# Mutating a minibinder against a desulfoferrodoxin domain protein

The target is a desulfoferrodoxin ferrous iron-binding domain-containing protein from a Lentisphaerota bacterium.

Target sequence: MKNHVRELYKCPKCNLAVEIASACGCEEPCMRCCGEKLVPVKANTVDAALEKHVPHVERVDDKLIVQIGSEPHPMTGAHHIVWIEVVGGAWSLRKYLTEDEKPCGEFKLCCSCKEKVKVRAYCNLHGLWEKEI

Starting binder sequence: GRRYRVTVPPLPKAEVKSLADILKALRARGYAPIAEFLEELGGNFRPVVNEQGTVSIIEVEVEN

Computed backbone of the complex, before any changes:
């Protein structure tokens, strides 16, 4: 049984993407668009440039300095990183981005502890990308 | 309730002050399927406005 919170689903025919922010059930989401069931978006599975999509992260004391890709991702209206998120055990921090911004974020954690966190990014064309640190 | 974050093409905040505005803006830009999804989903809509005055995320809360 699985909590669907933070899962992403997309239309296989158009660019619609939906994230589950909260839900009351353990059943699979059954949303539809364009006459099709939405399909799960799995991180790191789209055949696209890894160097521009996998988060590049440096931890400095209680801060994470994040750039989406080791080479900065494009940030145009048609093609950009929509958000960057840092997910801890019981918390998350998210920065929403749009065109003409840098594909970057600084995230101040609550302490300098070395808790493992997941850094996620969503590209409007190339889906979900993540890295654990 | 159930809550969702729906990714939309970037829209100016001036065009997203109501559900009717959002649907009109999407249809005018050729995104009728997204407009139909939001209309069918229903619920209470809250645009997430970034510092540049655009919206790429619509939060939706659906009551059960």
């Amino acid at each position: 049984m699985k909590n669907h919170v933070r899962e992403l689903y997309k239309c296989p025919k158009c660019n619609l993407a939906v994230e589950i922010a909260s839900a009351c059930g353990c059943e699979e989401p059954c949303m539809r668009c364009c006459g099709e069931k939405l399909v799960p978006v799995k991180a790191n599975t789209v055949d696209a440039a890894l160097e521009k999509h996998v988060p590049h992260v440096e931890r400095v004391d209680d801060k994470l300095i994040v750039q989406i890709g080791s080479e900065p991702h494009p940030m145009t209206g048609a093609h950009h990183i929509v958000w960057i998120e840092v997910v801890g055990g019981a918390w998350s921090l998210r920065k929403y981005l749009t065109e003409d911004e840098k594909p970057c974020g600084e995230f101040k954690l609550c302490c300098s502890c070395k808790e493992k966190v997941k850094v996620r990014a969503y590209c409007n064309l190339h889906g979900l990308w993540e890295k654990e640190i | 309730g159930r809550r969702y974050r729906v990714t939309v093409p970037p829209l100016p905040k001036a065009e997203v002050k109501s559900l009717a505005d959002i649907l009109k803006a999407l249809r005018a830009r050729g995104y009728a399927p997204i407009a139909e999804f939001l209309e069918e989903l229903g619920g209470n809509f809250r645009p997430v406005v970034n510092e540049q005055g655009t919206v790429s995320i619509i939060e939706v809360e659906v009551e059960n």

All structures and effects on binding are computational predictions, not measurements.

## V49F

V49F is predicted to improve binding. Val49, in a binder loop, has no stable contact with the target, and Phe49 only grazes target Tyr96. Elsewhere, binder Asn50 gains packing against target Tyr96 and Leu97, binder Pro33 reaches target Cys14, and binder Ile57 leaves target Val82. The ring may therefore help indirectly, by changing how the loop sits. This mutant becomes the incumbent, the design on which further mutations are made.

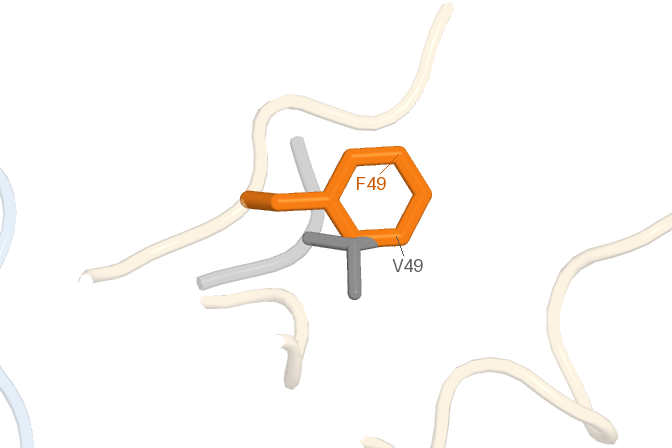
V49F, with the old side chain gray and the new one orange; target residues, blue in close-ups, are too distant to be drawn here. In every panel, a dashed line is a polar contact in that particular model; only those that persist from model to model count as bonds in the text.

## T7I

T7I ranks about level with the incumbent and is not kept. Position 7 lies in the binder's first strand, where either residue pairs its backbone with target Ala17 and touches target Val82. Isoleucine adds nonpolar packing against target Ala17 and Tyr122, but binder Glu51 loses its contacts with target Lys95 and Tyr96, which may cancel the gain.

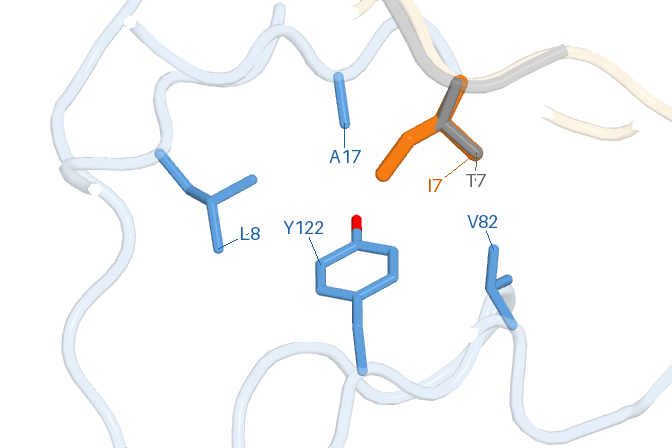
T7I beside target Leu8, Ala17, Val82 and Tyr122.

## D21A

With D21A, predicted binding is essentially unchanged, and the incumbent stays. Neither aspartate nor alanine at this position in the binder's first helix makes lasting contact with the target, so the charge probably matters little to the interface.

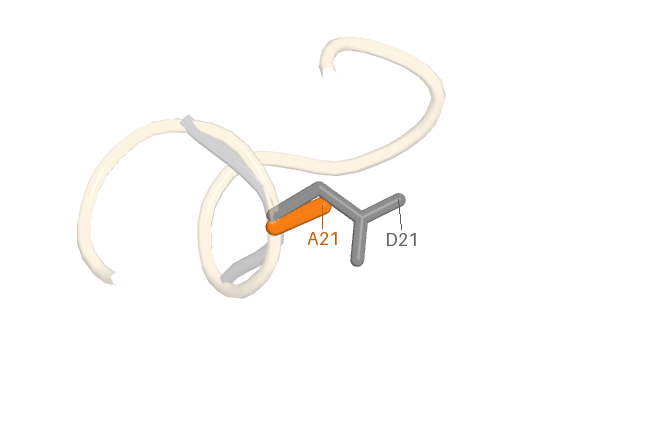
D21A, with no target residue near enough to draw.

## R5F/T7L/S56T

R5F/T7L/S56T is far inferior by the score. In the binder's first strand, Phe5 keeps the backbone pairing with target Glu19 but cannot replace arginine's salt bridge to it. Binder Leu7 packs much as isoleucine did, and Thr56, like the serine before it, only skims the target. The lost salt bridge is a plausible cause, though it is not isolated, and binder Asn50 and Glu51 also shed contacts.

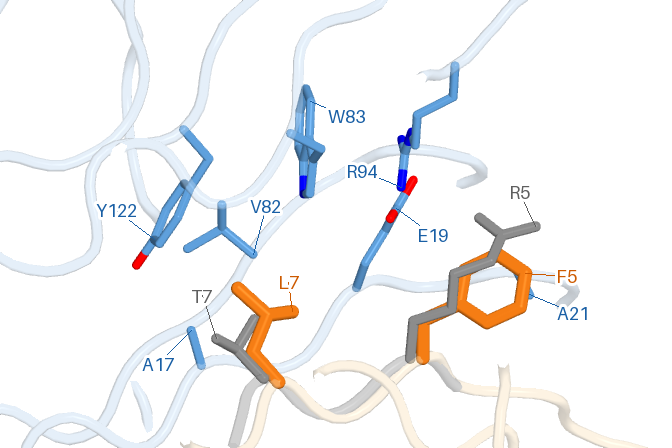
R5F and T7L among target Ala17, Glu19, Ala21, Val82 and Tyr122.

## Y4F/R5F/I34K

Y4F/R5F/I34K is predicted to impair binding severely. The mutant cannot be placed reliably on the target, so only the old contacts offer clues. Binder Tyr4 rests on target Val18, Ile20 and Met31, and binder Ile34, in the second helix, rests on target Leu16. Putting a charged lysine against that leucine while removing the binder's Arg5 salt bridge could be doubly costly.

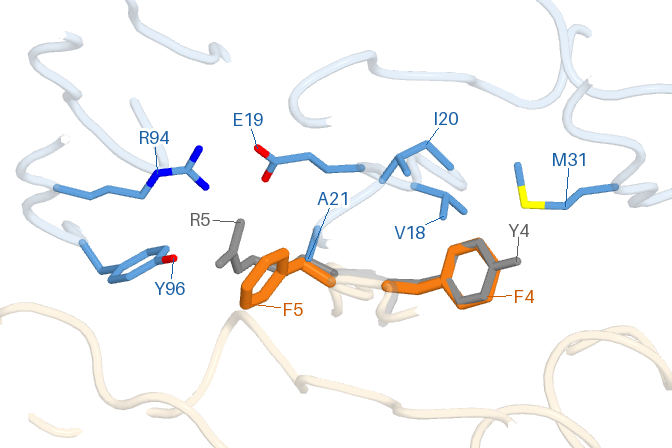
R5F and Y4F overlaid on the incumbent's pose, near target Val18, Glu19, Ile20 and Met31.

## P10T

P10T makes no appreciable difference to the ranking and is set aside. Binder Pro10, in a loop, packs against target His80, whereas threonine only brushes target His80 and Thr98. That packing seems dispensable.

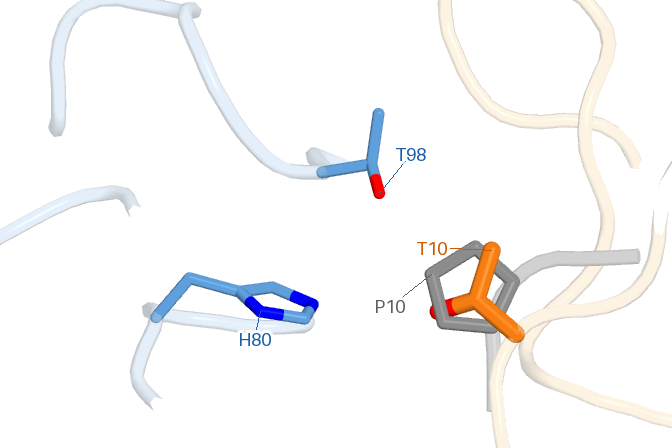
P10T with target His80 and Thr98.

## T7I/T54R/I57V

T7I/T54R/I57V ranks higher and becomes the incumbent. Binder Ile7 again adds packing against target Ala17 and Tyr122. In the binder's loop, Thr54 hardly reaches target Thr98, but the longer Arg54 lies against it and forms a salt bridge with target Glu99. Val57, in the binder's third strand, keeps the contact with target Tyr96, and binder Asn50 gains a hydrogen bond to target Glu101. Since T7I alone was neutral, the new charge pair is an attractive explanation, although the mutations may act together.

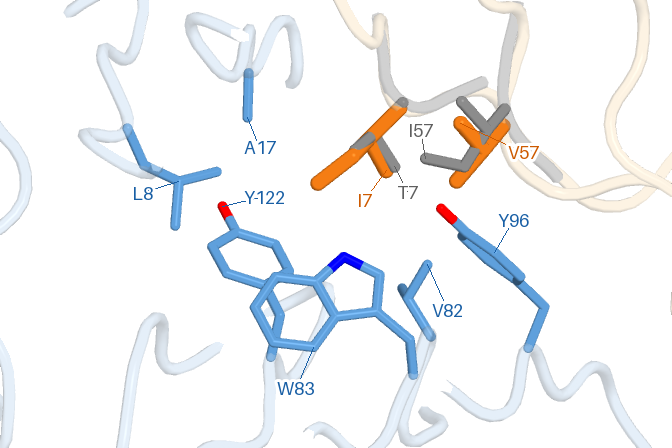
T7I and I57V with target Ala17, Val82, Tyr96 and Tyr122.

## Y4H/R5I/N50L

Y4H/R5I/N50L ranks far lower, and its position on the target is uncertain. In the binder, His4 offers a smaller, more polar ring to a nonpolar patch, Ile5 has no charge to pair with target Glu19, and Leu50 cannot make asparagine's side-chain hydrogen bonds to target Thr98 and Glu101. Any of these could contribute.

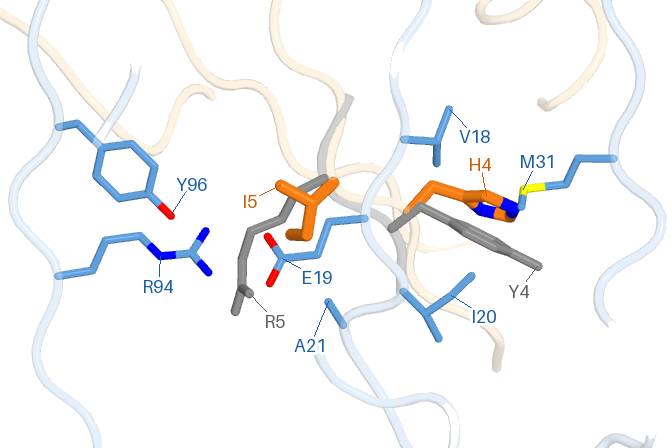
R5I and Y4H superimposed on the incumbent's pose, beside target Val18, Glu19, Ile20 and Met31.

## R3L/R54I/V57A

By the score, R3L/R54I/V57A is inferior to the incumbent. Binder Leu3 preserves the backbone hydrogen bonds to target Ala21 and Ser22 but no longer packs against the serine. Binder Ile54 still touches target Thr98 while giving up the salt bridge to Glu99, and binder Ala57 still meets target Tyr96. The decline fits a role for the charge at position 54 without proving one.

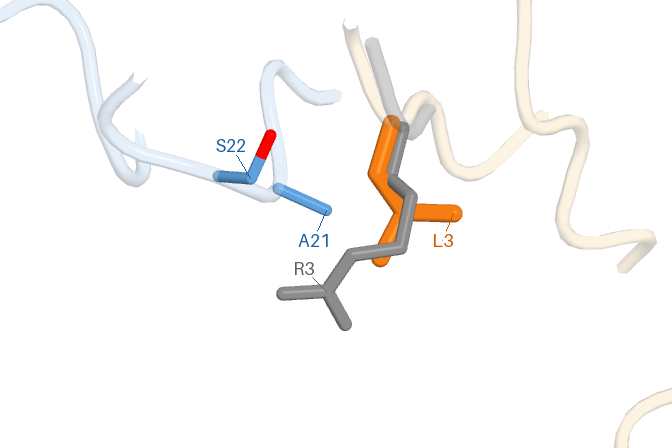
R3L next to target Ala21 and Ser22.

## I7V/N50D/V57I

I7V/N50D/V57I is predicted to impair binding. The binder's shorter Val7 no longer reaches target Tyr122. Binder Asp50 still hydrogen-bonds to target Thr98, but it leaves Tyr96 and sets a negative charge beside target Glu101, formerly a hydrogen-bond partner. Repulsion and lost packing may together outweigh the contacts that binder Ile57 adds with target Val82 and Trp83.

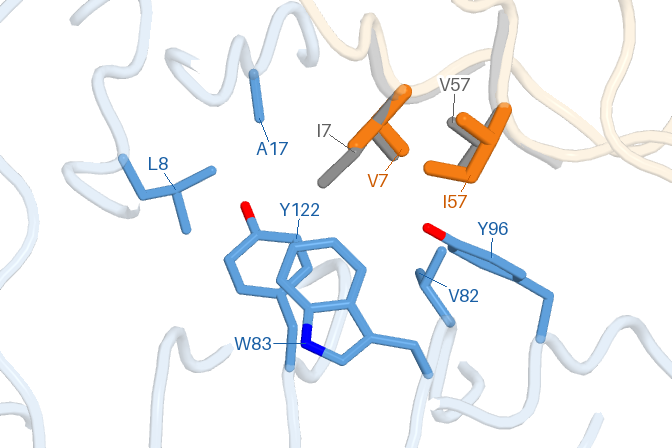
I7V and V57I with target Val82, Trp83, Tyr96 and Tyr122.

## I34T

I34T ranks far below the incumbent. Binder Ile34 packs against target Leu16, whereas the smaller, more polar threonine lies against target Arg32. Its neighbor, binder Pro33, loses target Cys14 and Cys34, while binder Tyr31 picks up target Cys14 and Leu16. These changes suggest that the second helix settles less favorably here without its hydrophobic anchor.

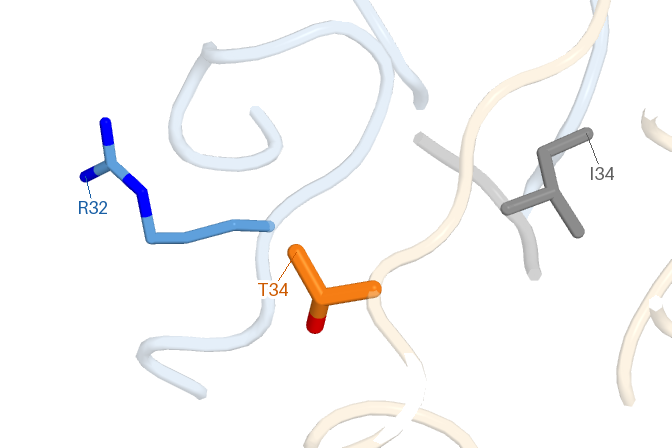
I34T near target Arg32, with the old binder laid onto the new pose.

## R5G/N50W/V55Q

Predicted binding is greatly impaired by R5G/N50W/V55Q, and no dependable complex emerges. Glycine at binder position 5 removes the salt bridge to target Glu19 and may loosen the strand. Binder Trp50 puts a bulky ring where a small amide bonded to target Thr98 and Glu101. Binder Val55 had only a glancing contact, so its replacement is harder to interpret.

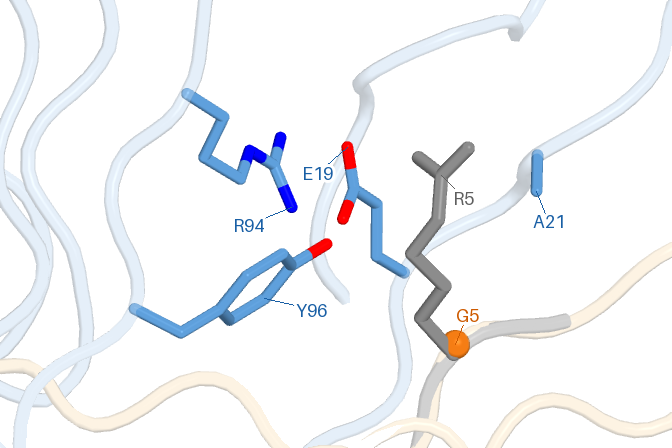
R5G overlaid on the incumbent's pose, with target Glu19, Ala21, Arg94 and Tyr96.

## I7E/E51V/R54L

I7E/E51V/R54L is greatly inferior by the score, with no trustworthy placement on the target. In the old arrangement, binder Glu7 would press a charge against the largely nonpolar target Ala17, Val82 and Tyr122, and binder Leu54 would forfeit the salt bridge to target Glu99. Both seem likelier causes than replacing binder Glu51, which only grazes target Lys95.

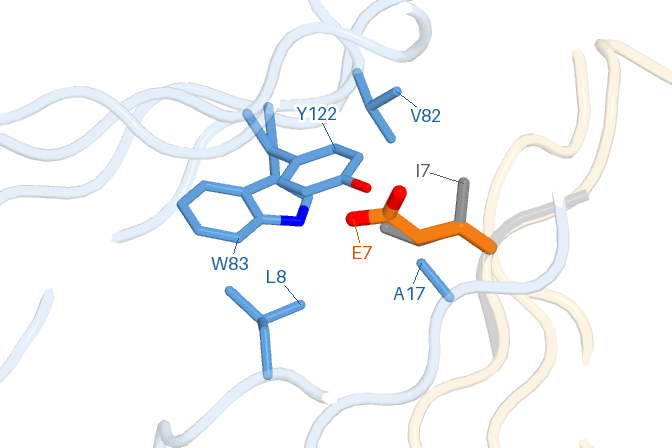
I7E placed on the incumbent's pose, among target Ala17, Val82 and Tyr122.

## R3P

R3P ranks much lower. Binder Pro3 retains a backbone hydrogen bond with target Ala21 and packs against Ala21 and Ser22, but the backbone hydrogen bond to target Ser22 disappears. Proline lacks an amide hydrogen and restricts backbone geometry, which probably suits this end of the strand poorly. Leucine kept that bond in a mutant that suffered less.

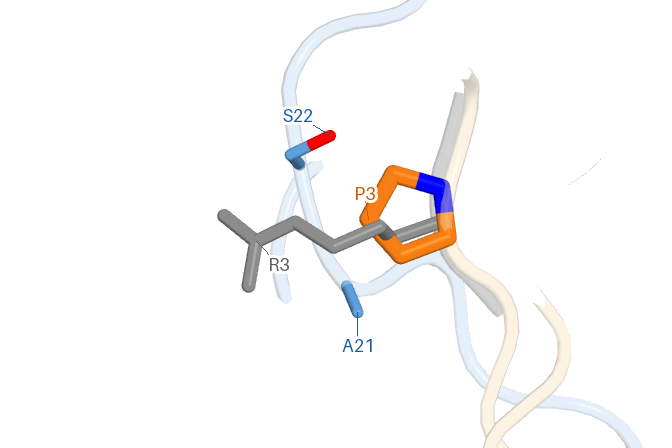
R3P beside target Ala21 and Ser22.

## Y4W/R5N/I7D

Y4W/R5N/I7D is predicted to impair binding sharply, leaving the new contacts unresolved. All the mutations fall in the binder's first strand: Trp4 adds bulk, Asn5 removes the charge that paired with target Glu19, and Asp7 brings an acid to a nonpolar site. Their separate effects cannot be told apart.

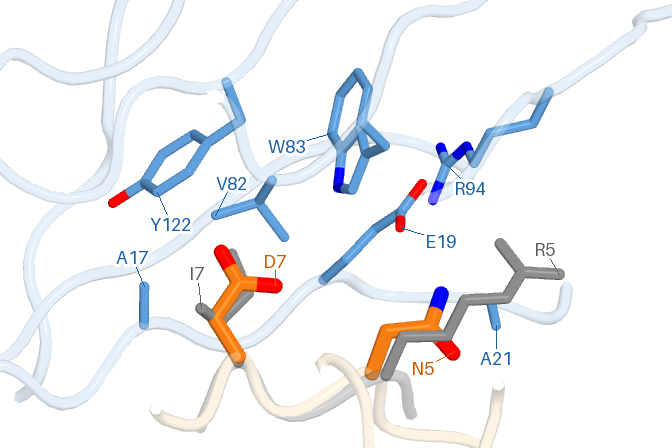
I7D and R5N overlaid on the incumbent's pose, near target Ala17, Glu19, Val82 and Tyr122.

## R54K

R54K is on a par with the incumbent, so arginine stays. Lysine in this binder loop reproduces both the packing against target Thr98 and the salt bridge with target Glu99. The site appears to accept either long, positively charged side chain.

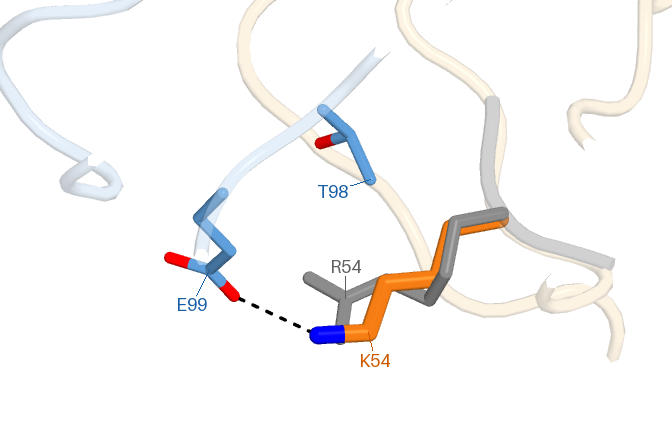
R54K with target Thr98 and Glu99.

## Q52K

Q52K leaves the ranking much as it was and is not carried forward. Like glutamine, lysine at this binder loop position lies against target Glu101, and it adds a hydrogen bond to the backbone of target Asp100. No salt bridge forms despite the acidic surroundings, and the extra bond brings no evident benefit.

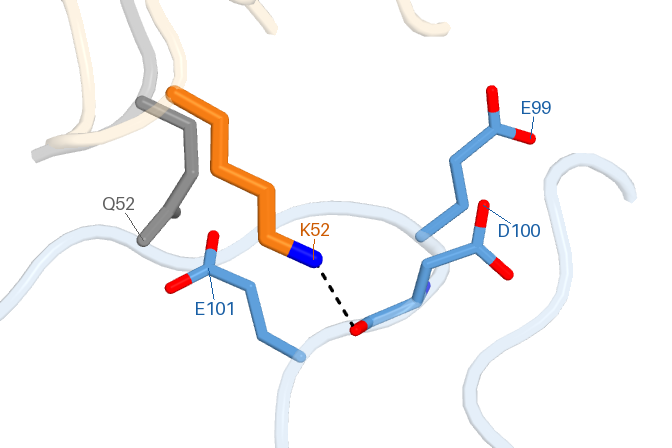
Q52K alongside target Glu99, Asp100 and Glu101.

## R3D/V6K/R54H

R3D/V6K/R54H falls far lower in the ranking and yields no reliable bound structure. Binder Lys6 would place a charge where valine meets the nonpolar target Val18. Aspartate, now at binder position 3, generally favors strands poorly, and binder His54, shorter and mostly neutral, is unlikely to sustain the salt bridge to target Glu99. Each is a possible cause.

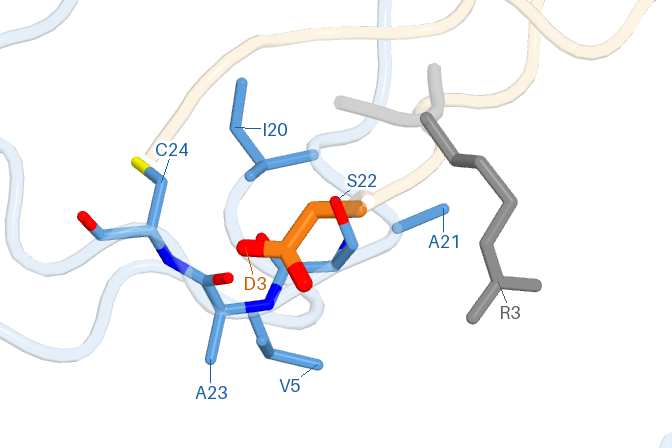
R3D superimposed on the incumbent's pose, near target Ala21, Ser22 and Ala23.

## G1D/P33H/I34T

G1D/P33H/I34T is predicted to improve binding and takes over as the incumbent. Binder Asp1 makes a backbone hydrogen bond to target Ser22, which glycine scarcely touched. Binder His33 keeps proline's contacts with target Cys14 and Cys34, and binder Thr34 this time stays on target Leu16. The backbone of binder Gly30 gains a hydrogen bond to target Asn15, although binder Tyr4 loses target Ile20.

I34T alone ranked far lower, so its companions evidently change the picture. His33 may help hold the helix in place, but its contribution cannot be separated from that of Asp1.

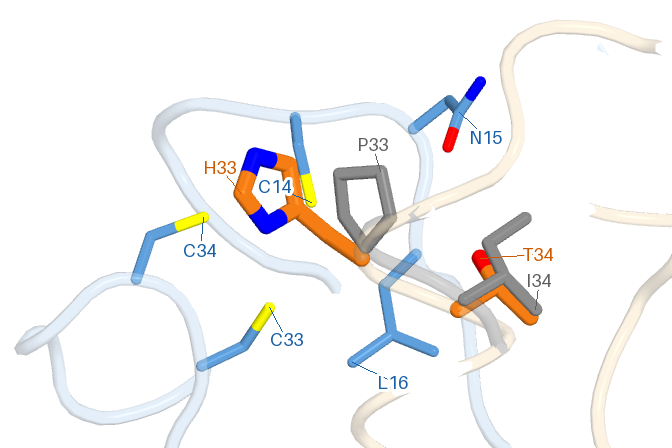
P33H and I34T with target Cys14, Asn15, Leu16 and Cys34.

## The resulting design

The best design overall is this last incumbent, which carries G1D/T7I/P33H/I34T/V49F/T54R/I57V. It ranks far higher than the starting binder, and its interface is predicted with confidence.

Final binder sequence: DRRYRVIVPPLPKAEVKSLADILKALRARGYAHTAEFLEELGGNFRPVFNEQGRVSVIEVEVEN

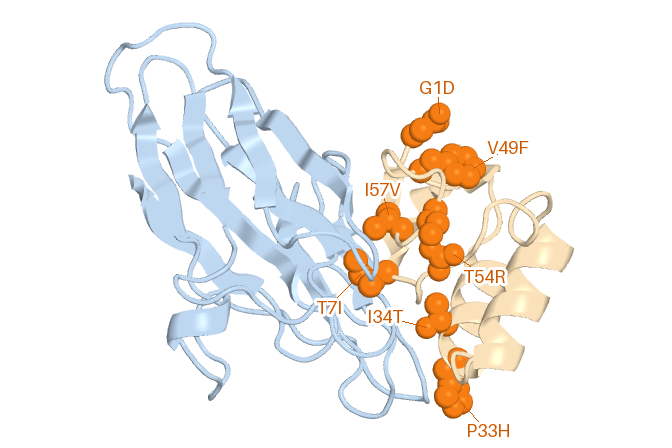
The whole final complex, with the target pale blue, the binder pale orange and the side chains that differ from the start as orange spheres.

## What this target wants from a binder

The predictions favor a binder strand whose positions 3, 5 and 7 pair through the backbone with target Ala21, Glu19 and Ala17. Along it, they favor Tyr4 and Val6 over target Val18, Arg5 opposite target Glu19, and an uncharged residue such as isoleucine or threonine at position 7. Every mutant lacking binder Arg5 ranks far lower, though each also carries other mutations.

On the target's Tyr96 to Glu101 stretch, the favored binder offers a neutral hydrogen-bonding amide at position 50, a long positive side chain at 54 for target Glu99, and valines at 48 and 57 against target Tyr96. Phenylalanine is preferred to valine at binder position 49, apparently for indirect reasons. The binder's second helix covers target Cys14, Leu16 and Met31 through positions 33, 34 and 37, with an aromatic ring at 37. Isoleucine suits position 34, while threonine is favored only in the company of Asp1 and His33.

The predictions argue against proline at binder position 3 and against I34T alone. Less directly, through combined mutations, they disfavor charges at binder positions 6 and 7, an acid at 50, and loss of the positive charge at 5 or 54.